Researcher: A glutamate on a helix of the target lies against aromatic rings from a nanobody. The target is Endoribonuclease L-PSP from Alphaproteobacteria, possibly just one domain of it.

The target sequence is: MFEVVKTGLLPSTAPVNGTVKSGTTIYSVQVPRDQTTGKTVEGDIKVQMRQTLSNLKQAIEAGGGTLADVAQVIIYITAKSDFAGMNEVYKEFFHDPYPSRATIVAELMGEGTLVEIVAHANLGKA

The starting nanobody is: QVQLQESGGGLVQPGGSLRLSCAASGTTSSLDSAGWYRQAPGKERELVASIFSNGFRNYAESVEGRFTISRDNVKNTLYLQMNSLKPEDTAMYYCRDYDSGSWGQGTQVTVSS

Numbering runs sequentially along each chain, not by an antibody scheme. How do the two meet?

Modeller: All the structures are predicted, and every verdict on binding is computed from them, not measured. That glutamate is the target's E61. The binder's F52, in CDR2, lies across target Q58, E61 and A62, while Y98 in CDR3 also rests on E61 and its neighbor D99 forms a salt bridge with target K57. Binder F56 covers the target loop from K6 to G8, and binder N58 hydrogen bonds to the backbone of K6 and A62. From the framework, Y37 and L47 meet target G64, and E44 pairs with target K125.

Researcher: Each round is compared with the reference, the best design so far, beginning with this one. What does S33D do in CDR1?

Modeller: It is computed to be strongly unfavorable. The binder's serine only grazes target E61, and with aspartate there is no reliable pose. Placing a carboxylate beside another carboxylate probably causes repulsion, which a small neutral side chain avoids.

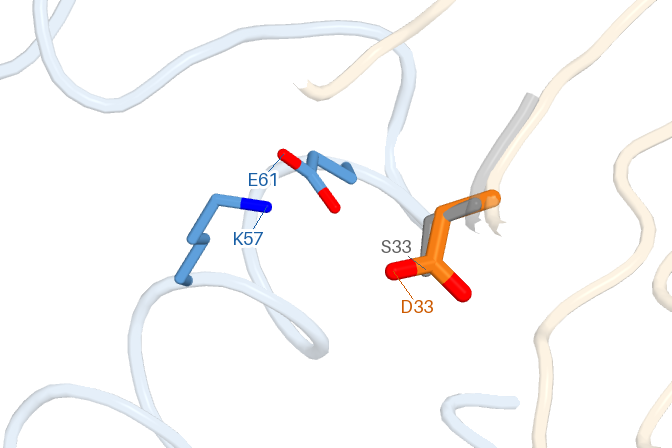
S33D is shown near target K57 and E61, with the old side chain in gray, the new one in orange and target residues in blue. Only one of the repeated predictions is pictured each time, with dashes for its possible hydrogen bonds; the text goes by what most predictions agree on, which may be fewer bonds.

Researcher: What about N58L, in CDR2?

Modeller: That mutation is expected to enhance affinity, and it becomes the reference. The asparagine's hydrogen bonds to the backbone of target K6 and A62 give way to leucine packing against the same residues. An alanine methyl and the hydrocarbon stem of a lysine plausibly suit a nonpolar partner, which also costs less to strip of water. Elsewhere, binder S33 gains a hydrogen bond to target E61, and binder N54 gains one to target Q58. Binder E44 stops packing on K125, and F56 comes away from K6.

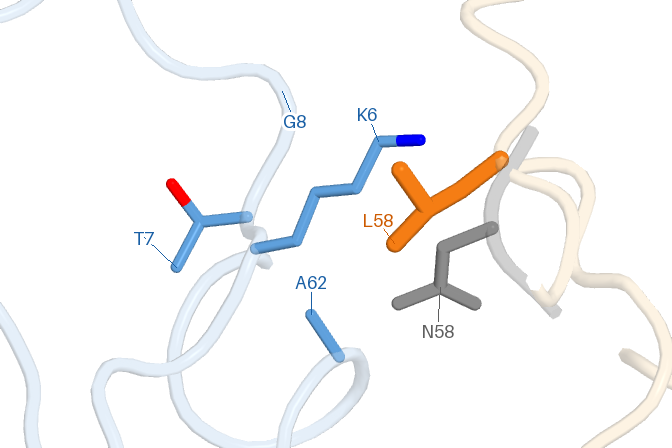
N58L is shown with target K6, T7, G8 and A62.

Researcher: With leucine carried forward, how does F56E fare in the same loop?

Modeller: Affinity is expected to fall sharply. In the reference, the phenylalanine makes only glancing contact with target G8 and Q58, yet the glutamate variant has no dependable pose. Such light contact hardly explains the size of the loss. The ring may shelter the edge of the interface or support CDR2 in a way a flexible, charged side chain cannot.

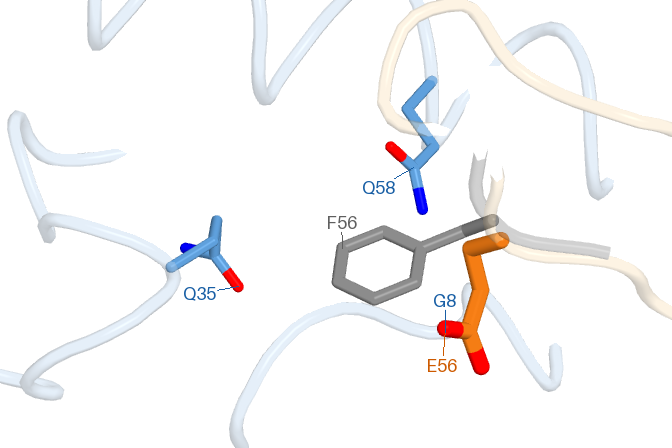
F56E is shown with target G8, Q35 and Q58.

Researcher: And Y59F, also in CDR2?

Modeller: It is computed to be neutral, so the reference stays. The binder's tyrosine just brushes target K6, and phenylalanine makes no lasting contact. The hydroxyl appears dispensable.

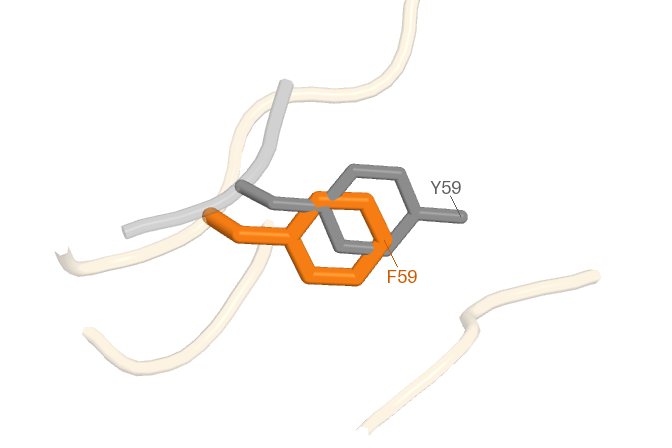
Y59F is shown, with no target residue close enough to be drawn.

Researcher: What happens with F52E?

Modeller: A large reduction in affinity is expected. The binder's ring spans Q58, E61 and A62 on the target helix, and with glutamate the complex cannot be placed with confidence. The likely cost is twofold: a broad nonpolar surface disappears, and a negative charge arrives next to E61.

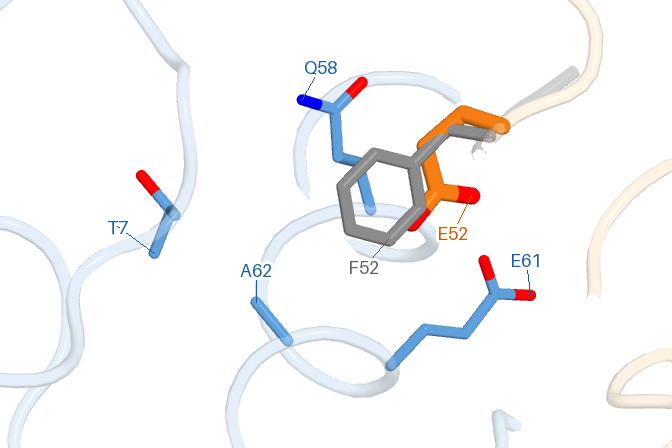
F52E, laid onto the earlier design's pose, is shown with target T7, Q58, E61 and A62.

Researcher: Suppose the round is F52I/Y59F.

Modeller: The pair is computed to be unfavorable. Isoleucine still packs against target E61 and A62 but no longer against Q58, and F59 again has no stable contact. The pose shifts, giving hydrogen bonds from binder S33 to target K57 and from binder S53 to target E61. Meanwhile target K6 loses both its packing with binder L58 and its salt bridge with binder E64. Since Y59F alone is neutral, the isoleucine is the likelier cause, perhaps because a branched chain covers less of the helix than a flat ring.

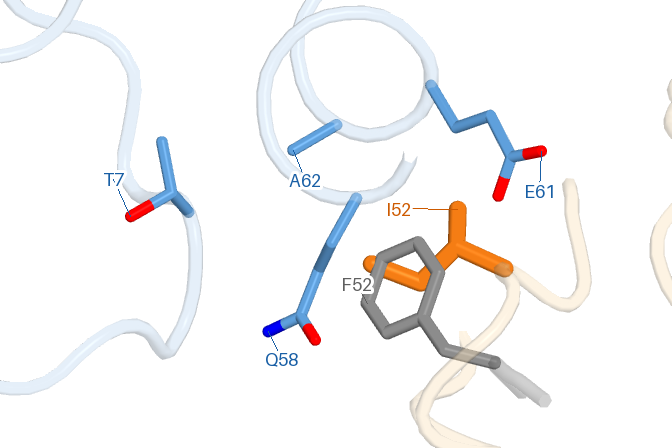
F52I is shown with target T7, Q58, E61 and A62.

Researcher: How does F56P compare with the reference?

Modeller: It is expected to reduce affinity greatly. The light contact of binder F56 with target G8 and Q58 is gone, and no convincing pose emerges. Proline restricts the backbone and could distort CDR2. But glutamate does similar damage here, so the missing ring may be the common cause.

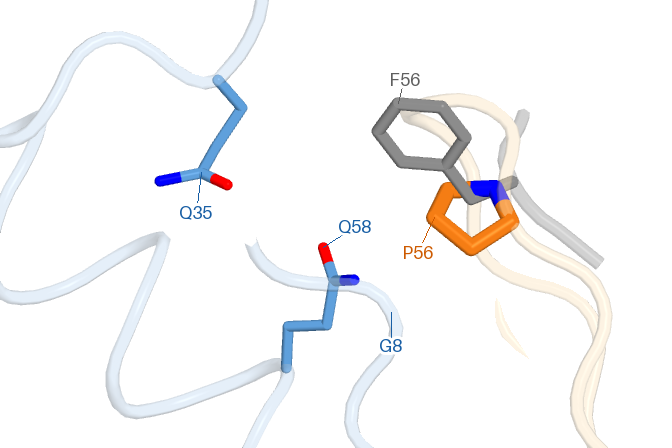
F56P is shown with target G8, Q35 and Q58.

Researcher: What is the prediction for L58S?

Modeller: Strongly unfavorable, as computed. Leucine packs against target K6 and A62, whereas serine only skims K6. Binder E44 recovers its packing on target K125, without making up the difference. Serine is smaller than either leucine or the original asparagine, so it probably leaves this space unfilled. Among the three, the predictions prefer the bulky nonpolar one.

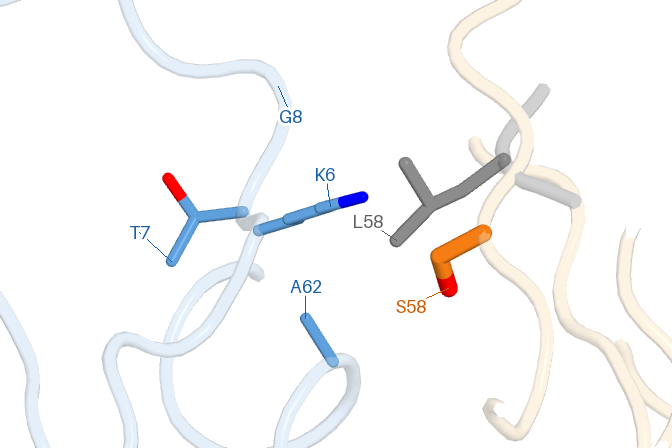
L58S is shown with target K6, T7, G8 and A62.

Researcher: And S53G, in CDR2?

Modeller: Affinity is expected to stay about the same, and the mutation is not kept. The binder's serine has only a marginal contact with target K57, and glycine has no steady one. The salt bridge between binder E64 and target K6 also disappears, which suggests that this pairing contributes little.

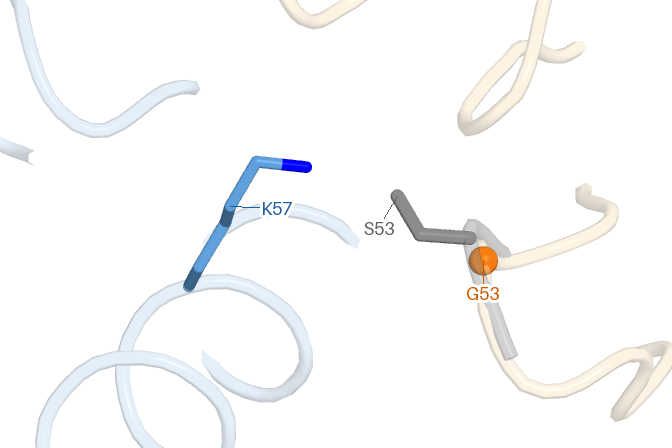
S53G is shown with target K57.

Researcher: What does Y59R do?

Modeller: That one is computed to be unfavorable. Arginine gives up the tyrosine's faint touch on target K6 and finds no stable partner, and the bridge from binder E64 to K6 is lost. The contacts don't settle the cause, because the previous round loses that bridge without penalty. Positive charge near the lysine, or the loss of a ring that phenylalanine preserves, could be responsible.

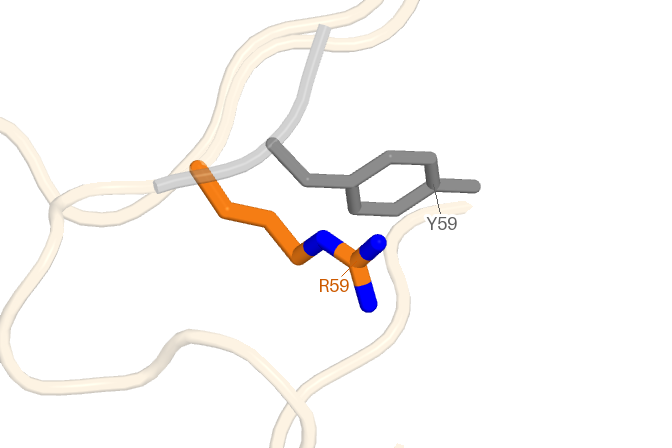
Y59R is shown, with no target residue near enough to be drawn.

Researcher: How about F52L?

Modeller: It is expected to reduce affinity by a wide margin. The ring's packing across target Q58, E61 and A62 gives way to no trustworthy pose. Leucine is nonpolar too, so hydrophobicity alone seems insufficient. Taken with glutamate and isoleucine, this suggests that the helix suits the breadth and flatness of phenylalanine.

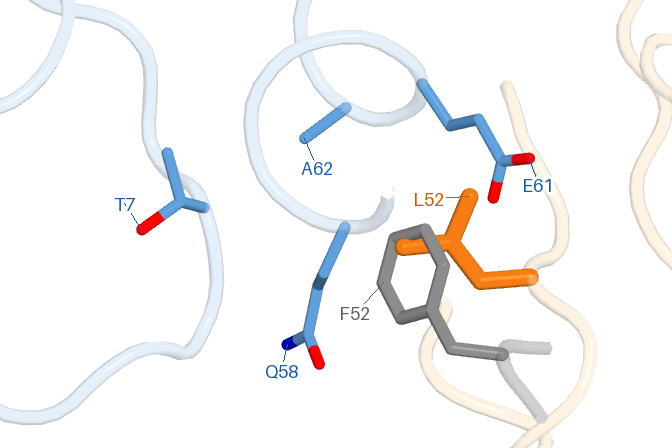
F52L is shown with target T7, Q58, E61 and A62.

Researcher: What comes of S33N/Y98V, which changes CDR1 and CDR3 together?

Modeller: The combination is computed to be highly unfavorable. In the reference, binder S33 hydrogen bonds to target E61 and binder Y98 packs against it, while the variant has no reliable pose. Asparagine may crowd the serine's place, and valine has far less reach than tyrosine. Neither mutation appears alone, so the loss cannot be assigned to either.

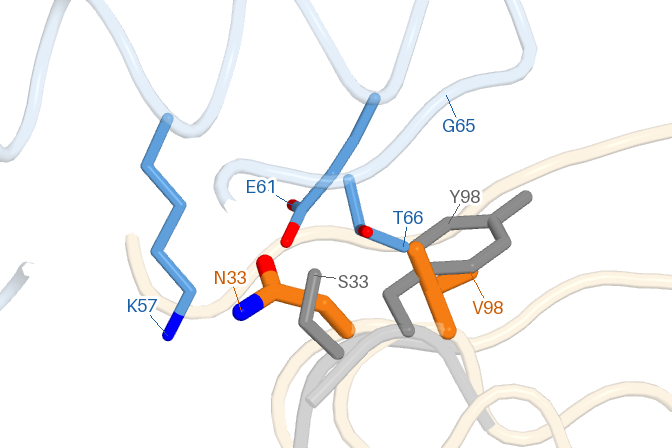
Y98V and S33N are shown with target K57, E61, G65 and T66.

Researcher: And S33G/D99N, in the same two loops?

Modeller: Together they are expected to reduce affinity. Glycine removes the binder's hydrogen bond from position 33 to target E61. Asparagine at 99 turns the salt bridge with target K57 into a hydrogen bond, while also removing a negative charge that sits close to E61. Any relief from that repulsion seems to be outweighed, though the share of each mutation is unknown.

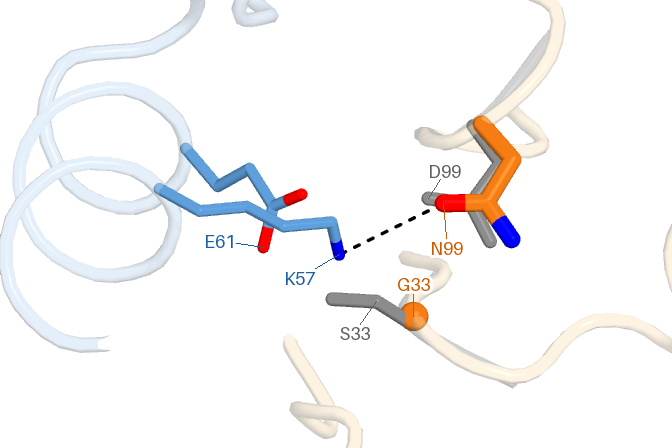
D99N and S33G are shown with target K57 and E61.

Researcher: What about D99Y on its own?

Modeller: It is computed to be very unfavorable. The binder's aspartate pairs with target K57, and with tyrosine the model finds no confident placement. A short acid appears worth having here despite nearby E61. Tyrosine both removes the charge and adds bulk, which may be why it fares worse than the asparagine variant, which can still bond to the lysine.

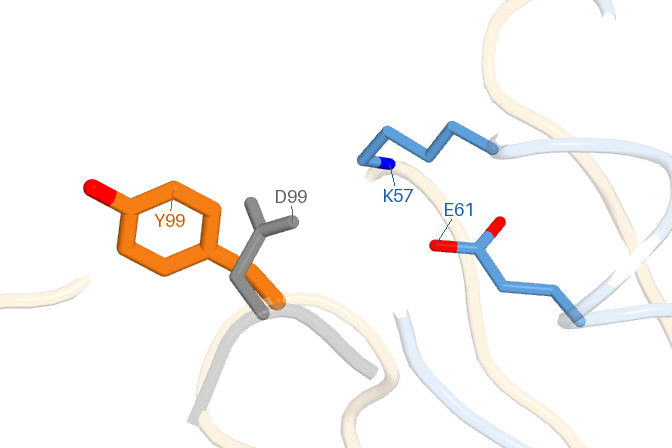
D99Y is shown with target K57 and E61.

Researcher: How does F56Y/G101S, in CDR2 and CDR3, turn out?

Modeller: This pair is computed to be favorable and becomes the reference. Binder Y56 packs against target G8, which phenylalanine only grazes. Binder S101 hydrogen bonds to target T66, where glycine has no steady contact. The bridge from binder E64 to target K6 is lost. A glycine leaves backbone exposed for a ring to lie on, and serine is a natural partner for threonine, so either mutation or both could supply the gain.

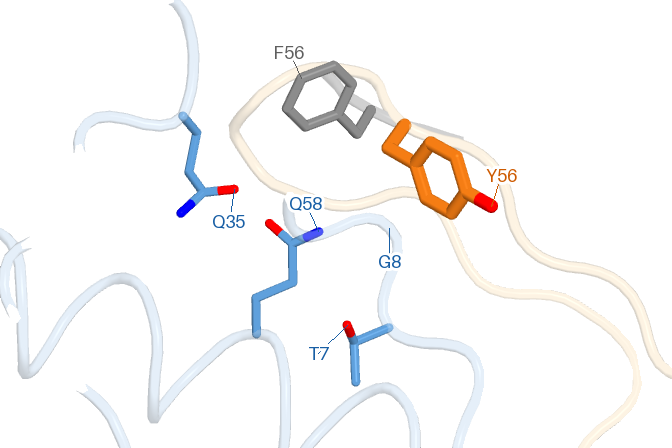
F56Y is shown with target T7, G8, Q35 and Q58.

Researcher: With those carried forward, what does N54S do in CDR2?

Modeller: It is expected to enhance affinity, so it is kept. Serine retains the asparagine's hydrogen bond to target Q58, and neighboring binder S53 gains one to target K57. The shorter side chain may let the loop settle against the helix while preserving its polar contact.

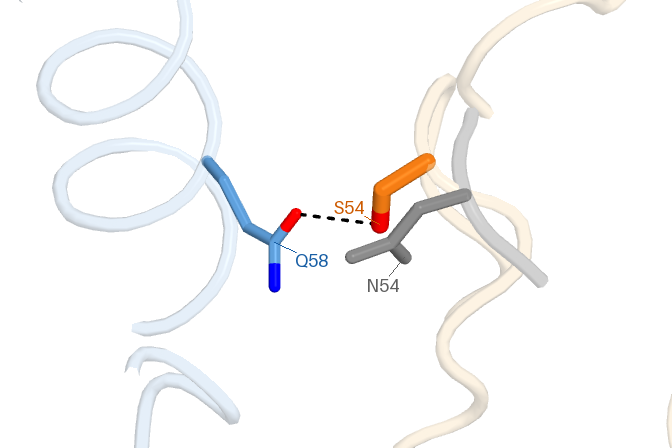
N54S is shown with target Q58.

Researcher: Which design is best overall?

Modeller: The one carrying N54S/F56Y/N58L/G101S. It is computed to be far more favorable than the start, with a confidently predicted interface, though actual binding is unknown. In this model, binder Y56 lies on target T7 and G8, R96 hydrogen bonds to the backbone of target G64, and Y98 packs against T66 as well as E61. The S101 hydrogen bond is not among its main contacts.

Its sequence is: QVQLQESGGGLVQPGGSLRLSCAASGTTSSLDSAGWYRQAPGKERELVASIFSSGYRLYAESVEGRFTISRDNVKNTLYLQMNSLKPEDTAMYYCRDYDSSSWGQGTQVTVSS

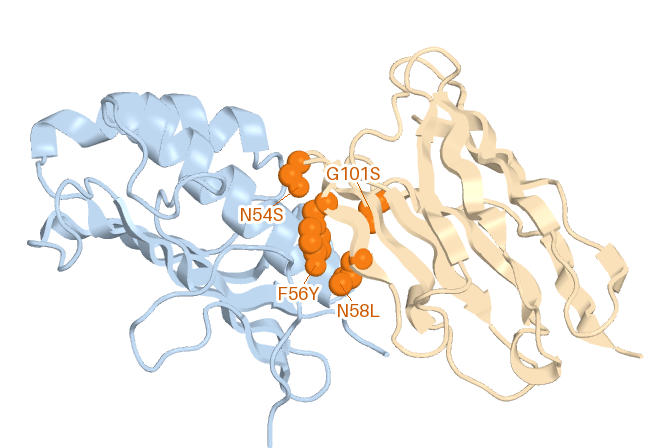
The whole final complex is shown with the target in pale blue, the binder in pale orange and the side chains that differ from the start as orange spheres.

Researcher: So what does this target want from a binder?

Modeller: The predictions favor nonpolar cover bordered by short polar side chains. That means phenylalanine at binder position 52 across the target helix, leucine at 58 against K6 and A62, and an aromatic ring at 56 over the loop around G8. Tyrosine at 98 also covers E61, though its contribution is never isolated. Serines at 33, 53 and 54 bond to target E61, K57 and Q58 respectively, with 53 the apparently forgiving one, and aspartate at 99 pairs with K57.

They disfavor new acids at 33 or 52 beside E61, aliphatic replacements at 52, and glutamate or proline at 56. Serine at 58, arginine at 59 and tyrosine in place of the acid at 99 are also predicted to weaken binding.